# Mutations in a minibinder against HPr

The target was the phosphocarrier protein HPr from Chlamydiota.

Target sequence: MKIVKKVKVKNKFGLHIRPAAAIAKILQSKKSSVFFTYKNDTVNARSVMGILSLVIKKNSIISVSVEGVDAEITMKEVTEVLNKCFEEE

Starting minibinder: QNKYSGISAKLLVKIMLAFLEDLSKYSKKAKKLKKKAKKVLKDFKKTKDEKALEKFHNKYESKILKFLFKLMKKGIDLDEIQEKLDKVLKEN

Predicted starting complex, target first:
């Protein structure tokens, strides 16, 4: 099963190390392949360094591609991270 | 070849090095990887061999991520790492 969605990044400081690490952590327990595309650059979402190299700012629109047997729950959990603020205290 | 178009291997290894600068404070293995990352970047200045950089990134990325996750459980300060990353990303 393959799902592709355009997702707005609502993380307060963009896709920085905290949300990038959270995505990679979620994907450790998932079977689906996940790719982010931004400004013609595509990276494997399991790669924290790849995600960071995209320099994605708050409110940017990215394409999320999820393919696998657990694609629906994988897309849901990834988009939940992208919707979080990730404020530091 | 076109799987991750637009992302340079040099940038990825520089990002790895930014992680290793802080991780090496807590791990001898990370300190050794830091030396290797510096060497592969130095060799690239002469050879311009992007495949050597890609090979290094692919070989060691998972180890660096495992170190990062382990230290995140212990509550390390990610802001210091992010500051180094911001400098690398700004320069490239």
């Amino acid at each position: 099963m393959k799902i592709v969605k355009k997702v707005k990044v609502k993380n307060k400081f963009g896709l920085h190390i905290r949300p990038a690490a959270a995505i990679a952590k979620i994907l450790q327990s998932k079977k689906s392949s996940v790719f982010f595309t931004y400004k013609n650059d595509t990276v494997n979402a399991r790669s924290v360094m790849g995600i960071l190299s995209l320099v994605i700012k708050k409110n940017s629109i990215i394409s999320v591609s999820v393919e696998g047997v657990d694609a629906e729950i994988t897309m849901k959990e990834v988009t939940e991270v992208l919707n979080k603020c990730f404020e530091e205290e | 070849q076109n799987k991750y178009s637009g992302i340079s291997a040099k940038l990825l290894v520089k990002i790895m090095l930014a992680f290793l600068e802080d991780l090496s404070k807590y791990s001898k293995k990370a300190k050794k990887l830091k030396k290797k990352a510096k060497k592969v970047l130095k060799d690239f200045k002469k050879t311009k061999d992007e495949k050597a950089l890609e090979k290094f990134h692919n070989k060691y990325e998972s180890k660096i991520l495992k170190f990062l996750f382990k230290l995140m459980k212990k509550g390390i300060d990610l802001d210091e790492i992010q500051e180094k990353l911001d400098k690398v990303l700004k320069e490239n």

Nothing was measured in the laboratory: all structures were predicted, and each effect was judged from the modelled interface.

## 1. L65W and L78Y

Binder L65, in helix 3, lay against target V48, and binder L78, in helix 4, against target I17 and R18. With both made aromatic, the variant scored far below the starting sequence, which remained the working design. No reliable binding pose emerged. The larger rings may have crowded the interface, though neither mutation was tested alone.

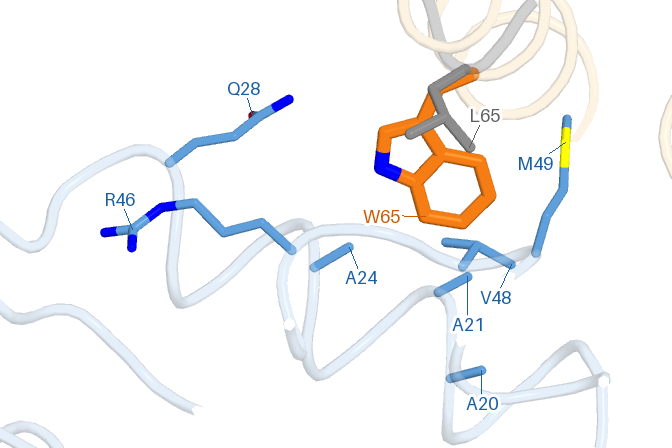
L65W near target A24, V48 and M49, with the old side chain gray, the new one orange and target residues blue. In every panel, a dashed line is a polar contact in that particular model; some don't hold up in repeat predictions, and the text doesn't count them.

## 2. M16I and L85M

Binder M16, in helix 1, contacted target M49, while binder L85, in helix 4, contacted target I17. The pair of mutations was computed to be strongly unfavorable and was dropped. The binder's placement became uncertain. Both replacements were hydrophobic, suggesting that shape mattered at one or both sites.

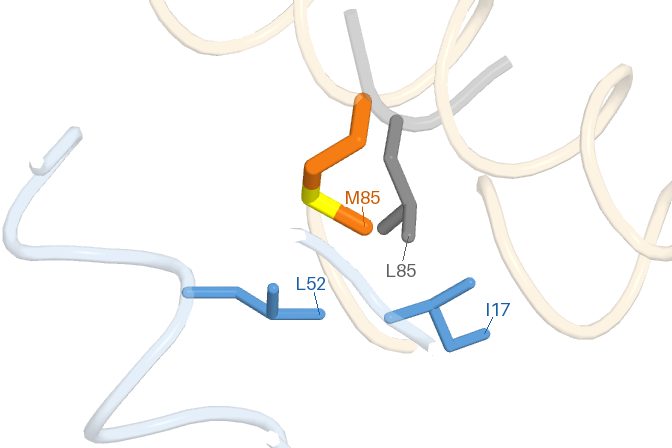
L85M beside target I17 and L52.

## 3. E61Y and Q82E

In binder helix 3, E61 hydrogen-bonded to target S47 and touched target M49. In helix 4, Q82 met target H16 and I17 and hydrogen-bonded to the I17 backbone. The variant came out far behind in the prediction, without a dependable pose, and was discarded. Tyrosine may have fitted the polar site poorly, and glutamate lacks the hydrogen-bond donor of glutamine.

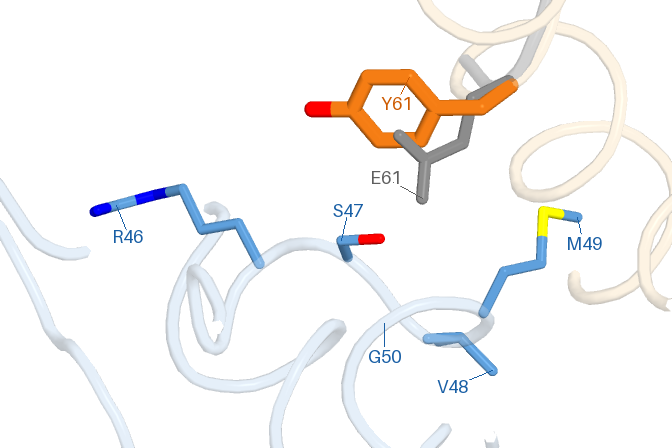
E61Y, superposed on the earlier pose, with target S47, V48 and M49.

## 4. I7V and D79E

Binder I7, in the N-terminal loop, rested on target D41 and S53; binder D79, in helix 4, only grazed target R18. The variant was expected to be a much weaker binder and was not kept. Its contacts were too uncertain to explain why such conservative mutations cost so much.

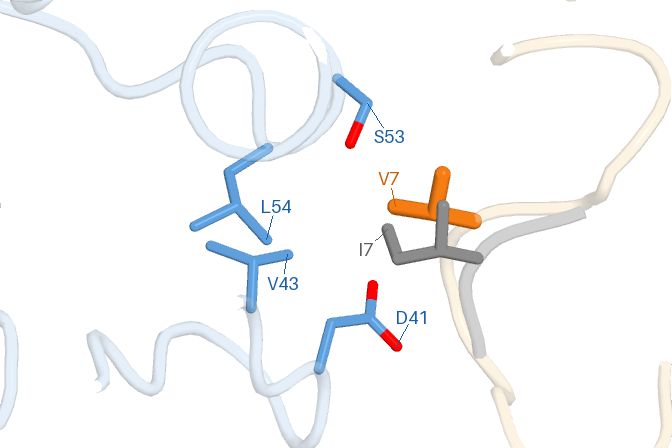
I7V, laid onto the earlier pose, with target D41, V43, S53 and L54.

## 5. Y4F and L78E

Binder loop residue Y4 sat against V43 in a target strand, and binder L78 covered target I17 and R18. The variant scored far below the working design and was set aside. It had no trustworthy pose. Glutamate could in principle pair with target R18, but a charge beside target I17 may have been costly, as may the loss of the tyrosine hydroxyl.

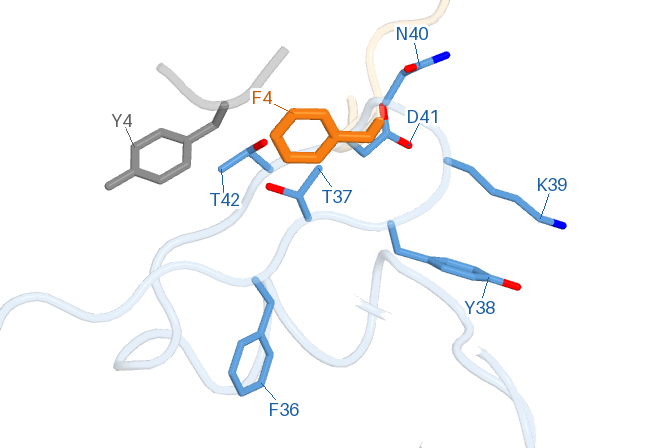
Y4F, superposed on the earlier pose, with target residues F36 through T42.

## 6. E61L and L78F

Leucine replaced binder E61, the hydrogen-bond partner of target S47, and phenylalanine replaced binder L78 next to target I17 and R18. The combination was computed to be highly unfavorable, leaving the working design unchanged. The complex could not be modelled with confidence. A leucine side chain cannot hydrogen-bond, which offered one explanation; added bulk at position 78 offered another.

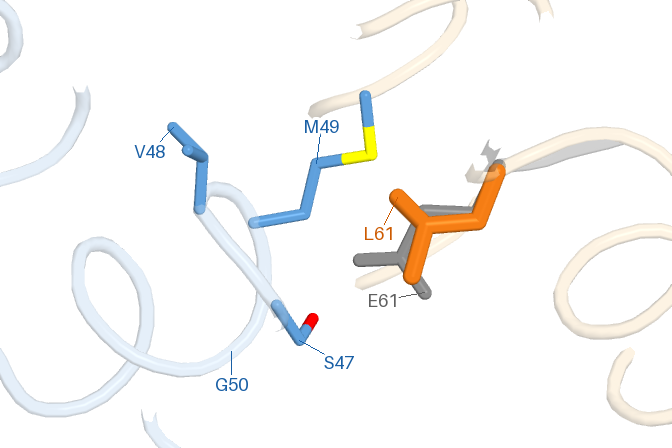
E61L, laid onto the earlier pose, with target S47, V48, M49 and G50.

## 7. S5L and L65D

Binder S5, in the loop, lightly brushed target N40, D41 and T42, while binder L65 leaned on target V48. This variant came out far behind in the prediction and was dropped. No convincing pose was found. A carboxylate next to the nonpolar target V48 was a plausible cause, although S5L could have contributed.

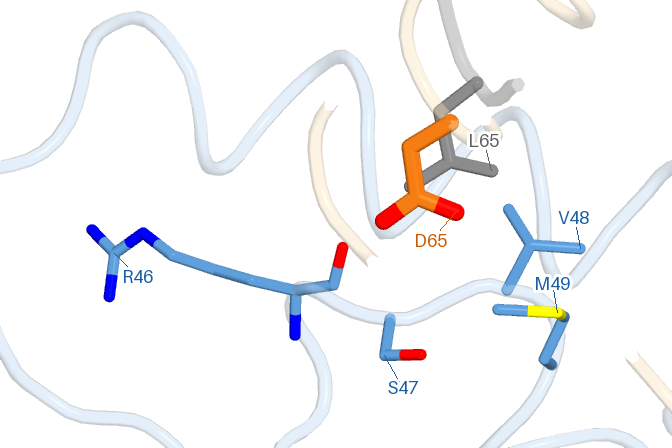
L65D near target R46, S47, V48 and M49.

## 8. F69T and L78D

Binder F69, in helix 3, lay across target A21 and K25, and binder L78 adjoined target I17 and R18. With smaller, polar residues at both sites, the variant was expected to be a far weaker binder and was not retained. Its binding mode was unresolved. The mutations probably stripped nonpolar cover from this target helix.

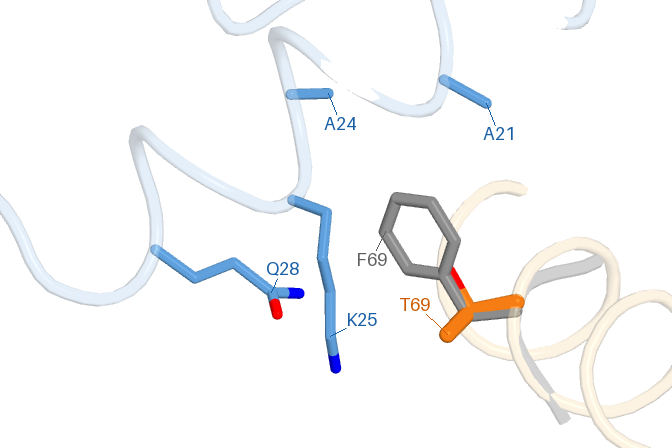
F69T, superposed on the earlier pose, with target A21, A24, K25 and Q28.

## 9. K3N and L12I

Binder K3, in the loop, made only marginal contact with target T42, and binder L12, in helix 1, touched target M49. The variant scored above the starting sequence and became the working design.

Binder N3 now lay against target N44, forming a backbone-to-backbone hydrogen bond and a further hydrogen bond with it. Binder I12 kept the contact with target M49, and binder H57 gained a hydrogen bond to target S47. Better pairing of the loop with the target strand was the likeliest reason, but the two mutations were not separated.

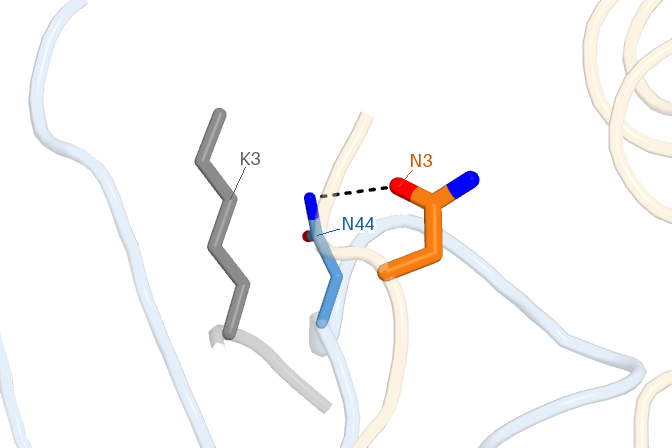
K3N beside target N44, with the old binder laid onto the new pose.

## 10. S27N and K66N

Neither binder S27, in a loop, nor binder K66, in helix 3, had a consistent contact with the target. The variant scored about level with the working design and was not adopted. Binder N27 likewise found no steady partner, binder N66 just reached target Q28, and binder L85 picked up a contact with target L52. These additions apparently counted for little.

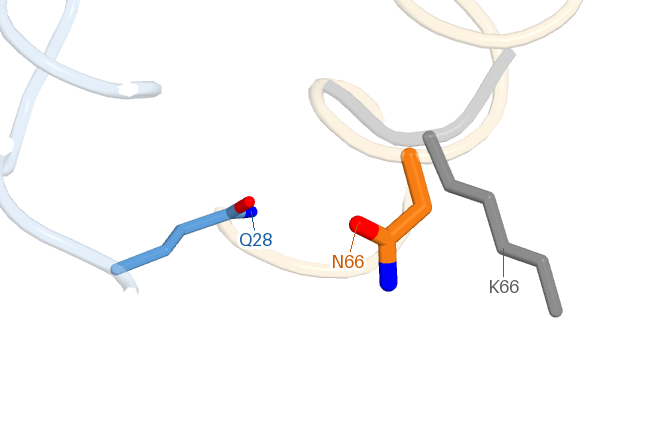
K66N near target Q28.

## 11. G6K and L85F

Binder loop residue G6 skimmed target D41, and binder L85 pressed against target I17. The mutations were computed to be strongly unfavorable and were discarded. No reliable pose remained. The loop may have needed the backbone freedom of glycine, or the site by target I17 may have suited the shape of leucine, which would also fit variant 2.

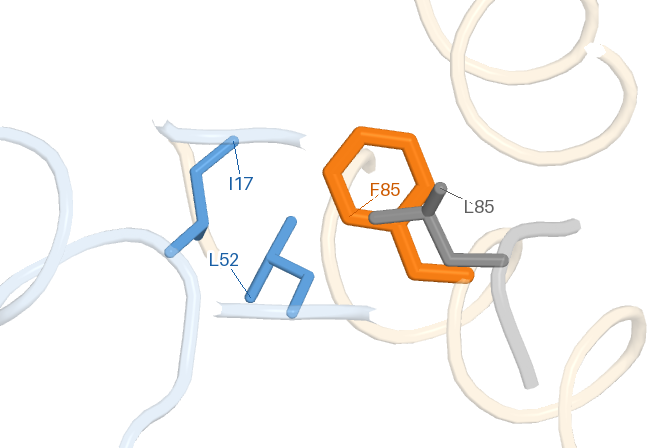
L85F beside target I17 and L52.

## 12. S27N and E61Q

Binder S27 had no regular target partner. In the working design, binder E61 hydrogen-bonded to target S47 and to the backbone of target V48 and M49. The variant came out far behind in the prediction, with its placement uncertain, and was not kept.

Since S27N had been tolerated in variant 10, E61Q was the probable cause. Target V48 and M49 begin a helix, where exposed backbone NH groups tend to favor a negatively charged acceptor. Glutamine, like the tyrosine and leucine tried earlier, lacks that charge.

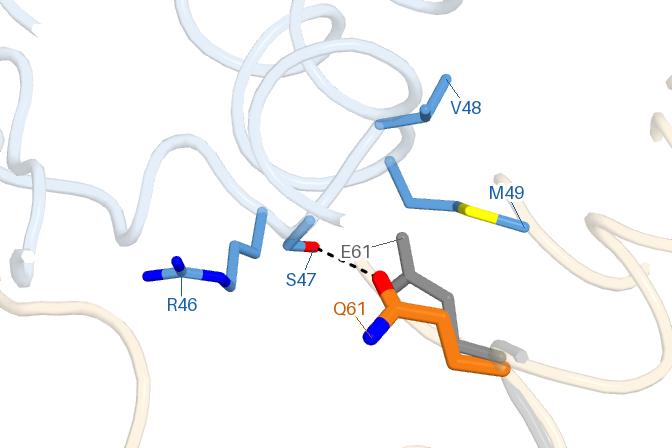
E61Q with target R46, S47, V48 and M49.

## 13. F19Y and I64V

Binder F19, in helix 1, bridged target I17, M49 and L52, and binder I64, in helix 3, also met target M49. The variant was expected to be a much weaker binder, so the working design stood. There was no dependable pose to inspect. A hydroxyl buried in this hydrophobic patch, or a gap left by the shorter valine, could have accounted for the loss.

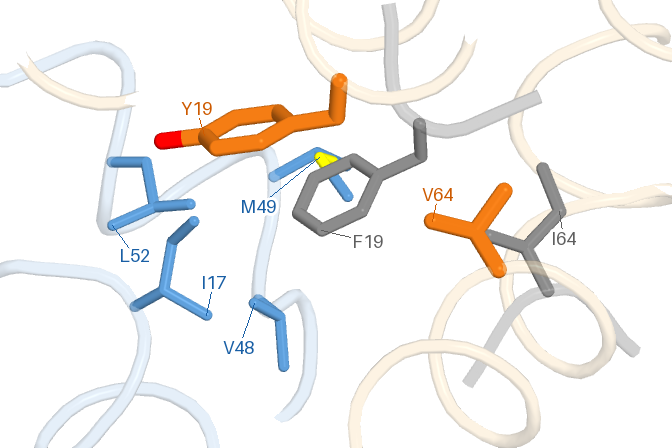
F19Y and I64V with target I17, V48, M49 and L52.

## 14. S5F and K66N

In the working design, binder S5 shared a backbone-to-backbone hydrogen bond with target T42, whereas binder K66 made no lasting target contact. The pair was computed to be favorable, and both mutations were carried forward.

Binder F5 preserved the backbone bond, and binder N66 lightly touched target Q28. The neutral result with K66N in variant 10 pointed toward S5F, although the contacts changed too little to explain the gain. The ring may have helped seat the loop along the target strand.

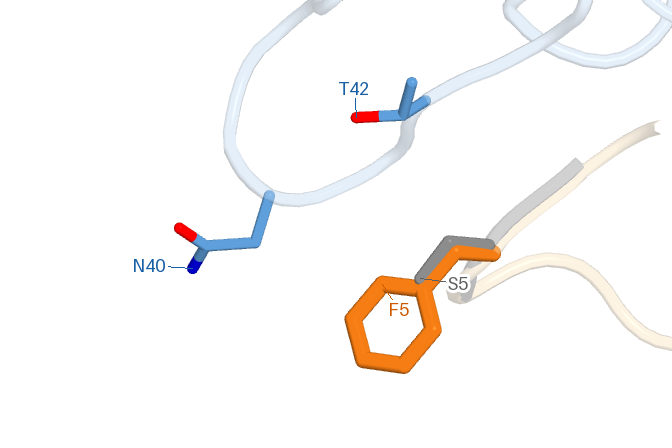
S5F near target N40 and T42.

## 15. L11A and F69M

Binder L11, in helix 1, had slight contact with target S53, and binder F69 rested on target A21 and K25. The variant scored far below the working design and was dropped. Its pose could not be trusted. Together with variant 8, this suggested that the target helix preferred a broad, flat ring at binder position 69, though L11A might instead have loosened the binder's own packing.

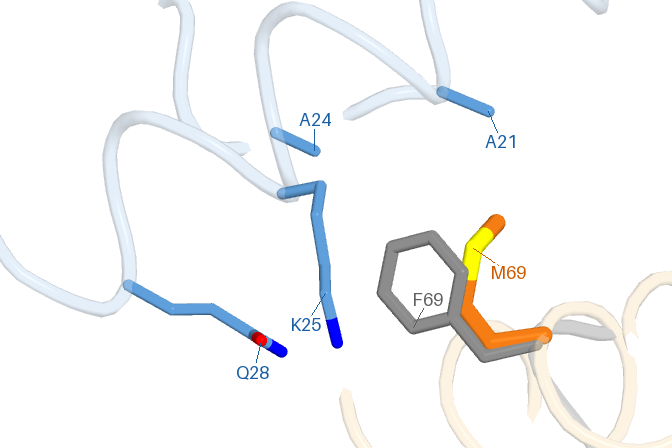
F69M, laid onto the earlier pose, with target A21, A24, K25 and Q28.

## 16. N2A and L65A

Binder N2, in the loop, grazed target F35, and binder L65 contacted target V48. With alanine at both positions, the variant came out ahead in the prediction and became the working design.

Binder A2 still only grazed target F35, and binder A65 scarcely reached target V48 and M49. However, binder F69 gained contact with target V48, and binder N66 formed a hydrogen bond to target Q28. A small, uncharged residue at position 65 may have let helix 3 settle closer, as bulky tryptophan or charged aspartate would not. A contribution from N2A could not be excluded.

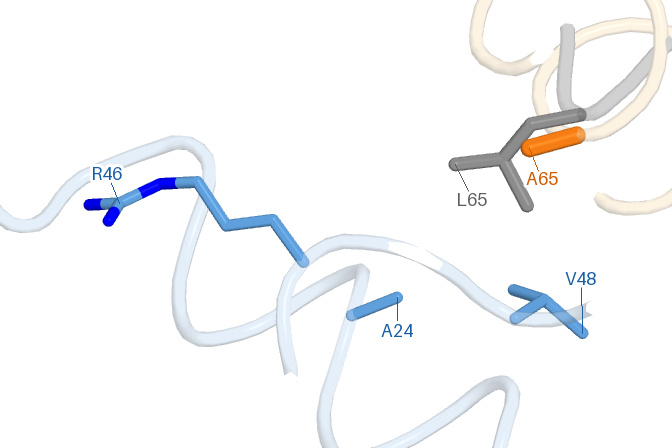
L65A with target A24, R46 and V48.

## Final design and target preferences

Variant 16 was the best overall, carrying N2A, K3N, S5F, L12I, L65A and K66N. It scored far above the starting design, and its interface was predicted with confidence.

Final sequence: QANYFGISAKLIVKIMLAFLEDLSKYSKKAKKLKKKAKKVLKDFKKTKDEKALEKFHNKYESKIANFLFKLMKKGIDLDEIQEKLDKVLKEN

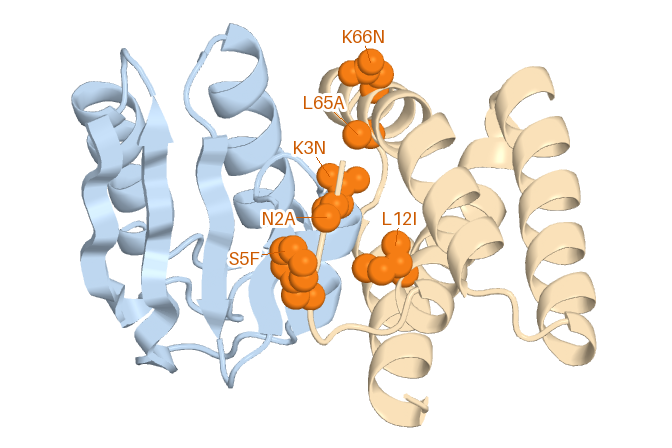
The final complex, with the target pale blue, the binder pale orange and side chains that differ from the start as orange spheres.

The predictions favored closely fitted hydrophobic side chains around target M49 and I17. Binder I12, I15, M16 and I64 surrounded the former, binder L68, L78, I81 and L85 met the latter, and binder F19 spanned both. Binder F69 added aromatic cover over target A21, A24, K25 and V48.

The favored polar anchors were binder E61 and H57 at target S47, binder Q82 at the target I17 backbone, and binder N66 at target Q28. Glutamate at position 61 had the clearest support. In the binder loop, N3 and F5 paired through their backbones with target N44 and T42, while Y4 and I7 supplied side-chain packing.

Because mutations came in pairs, preferences at single positions remained inferences. The predictions argued against removing the charge at binder position 61, replacing F69, L78 or L85, putting bulk or charge at position 65, or reshaping the packing around F19. They favored keeping that core, with a small residue at position 65 and an N-terminal loop hydrogen-bonded along the target strand.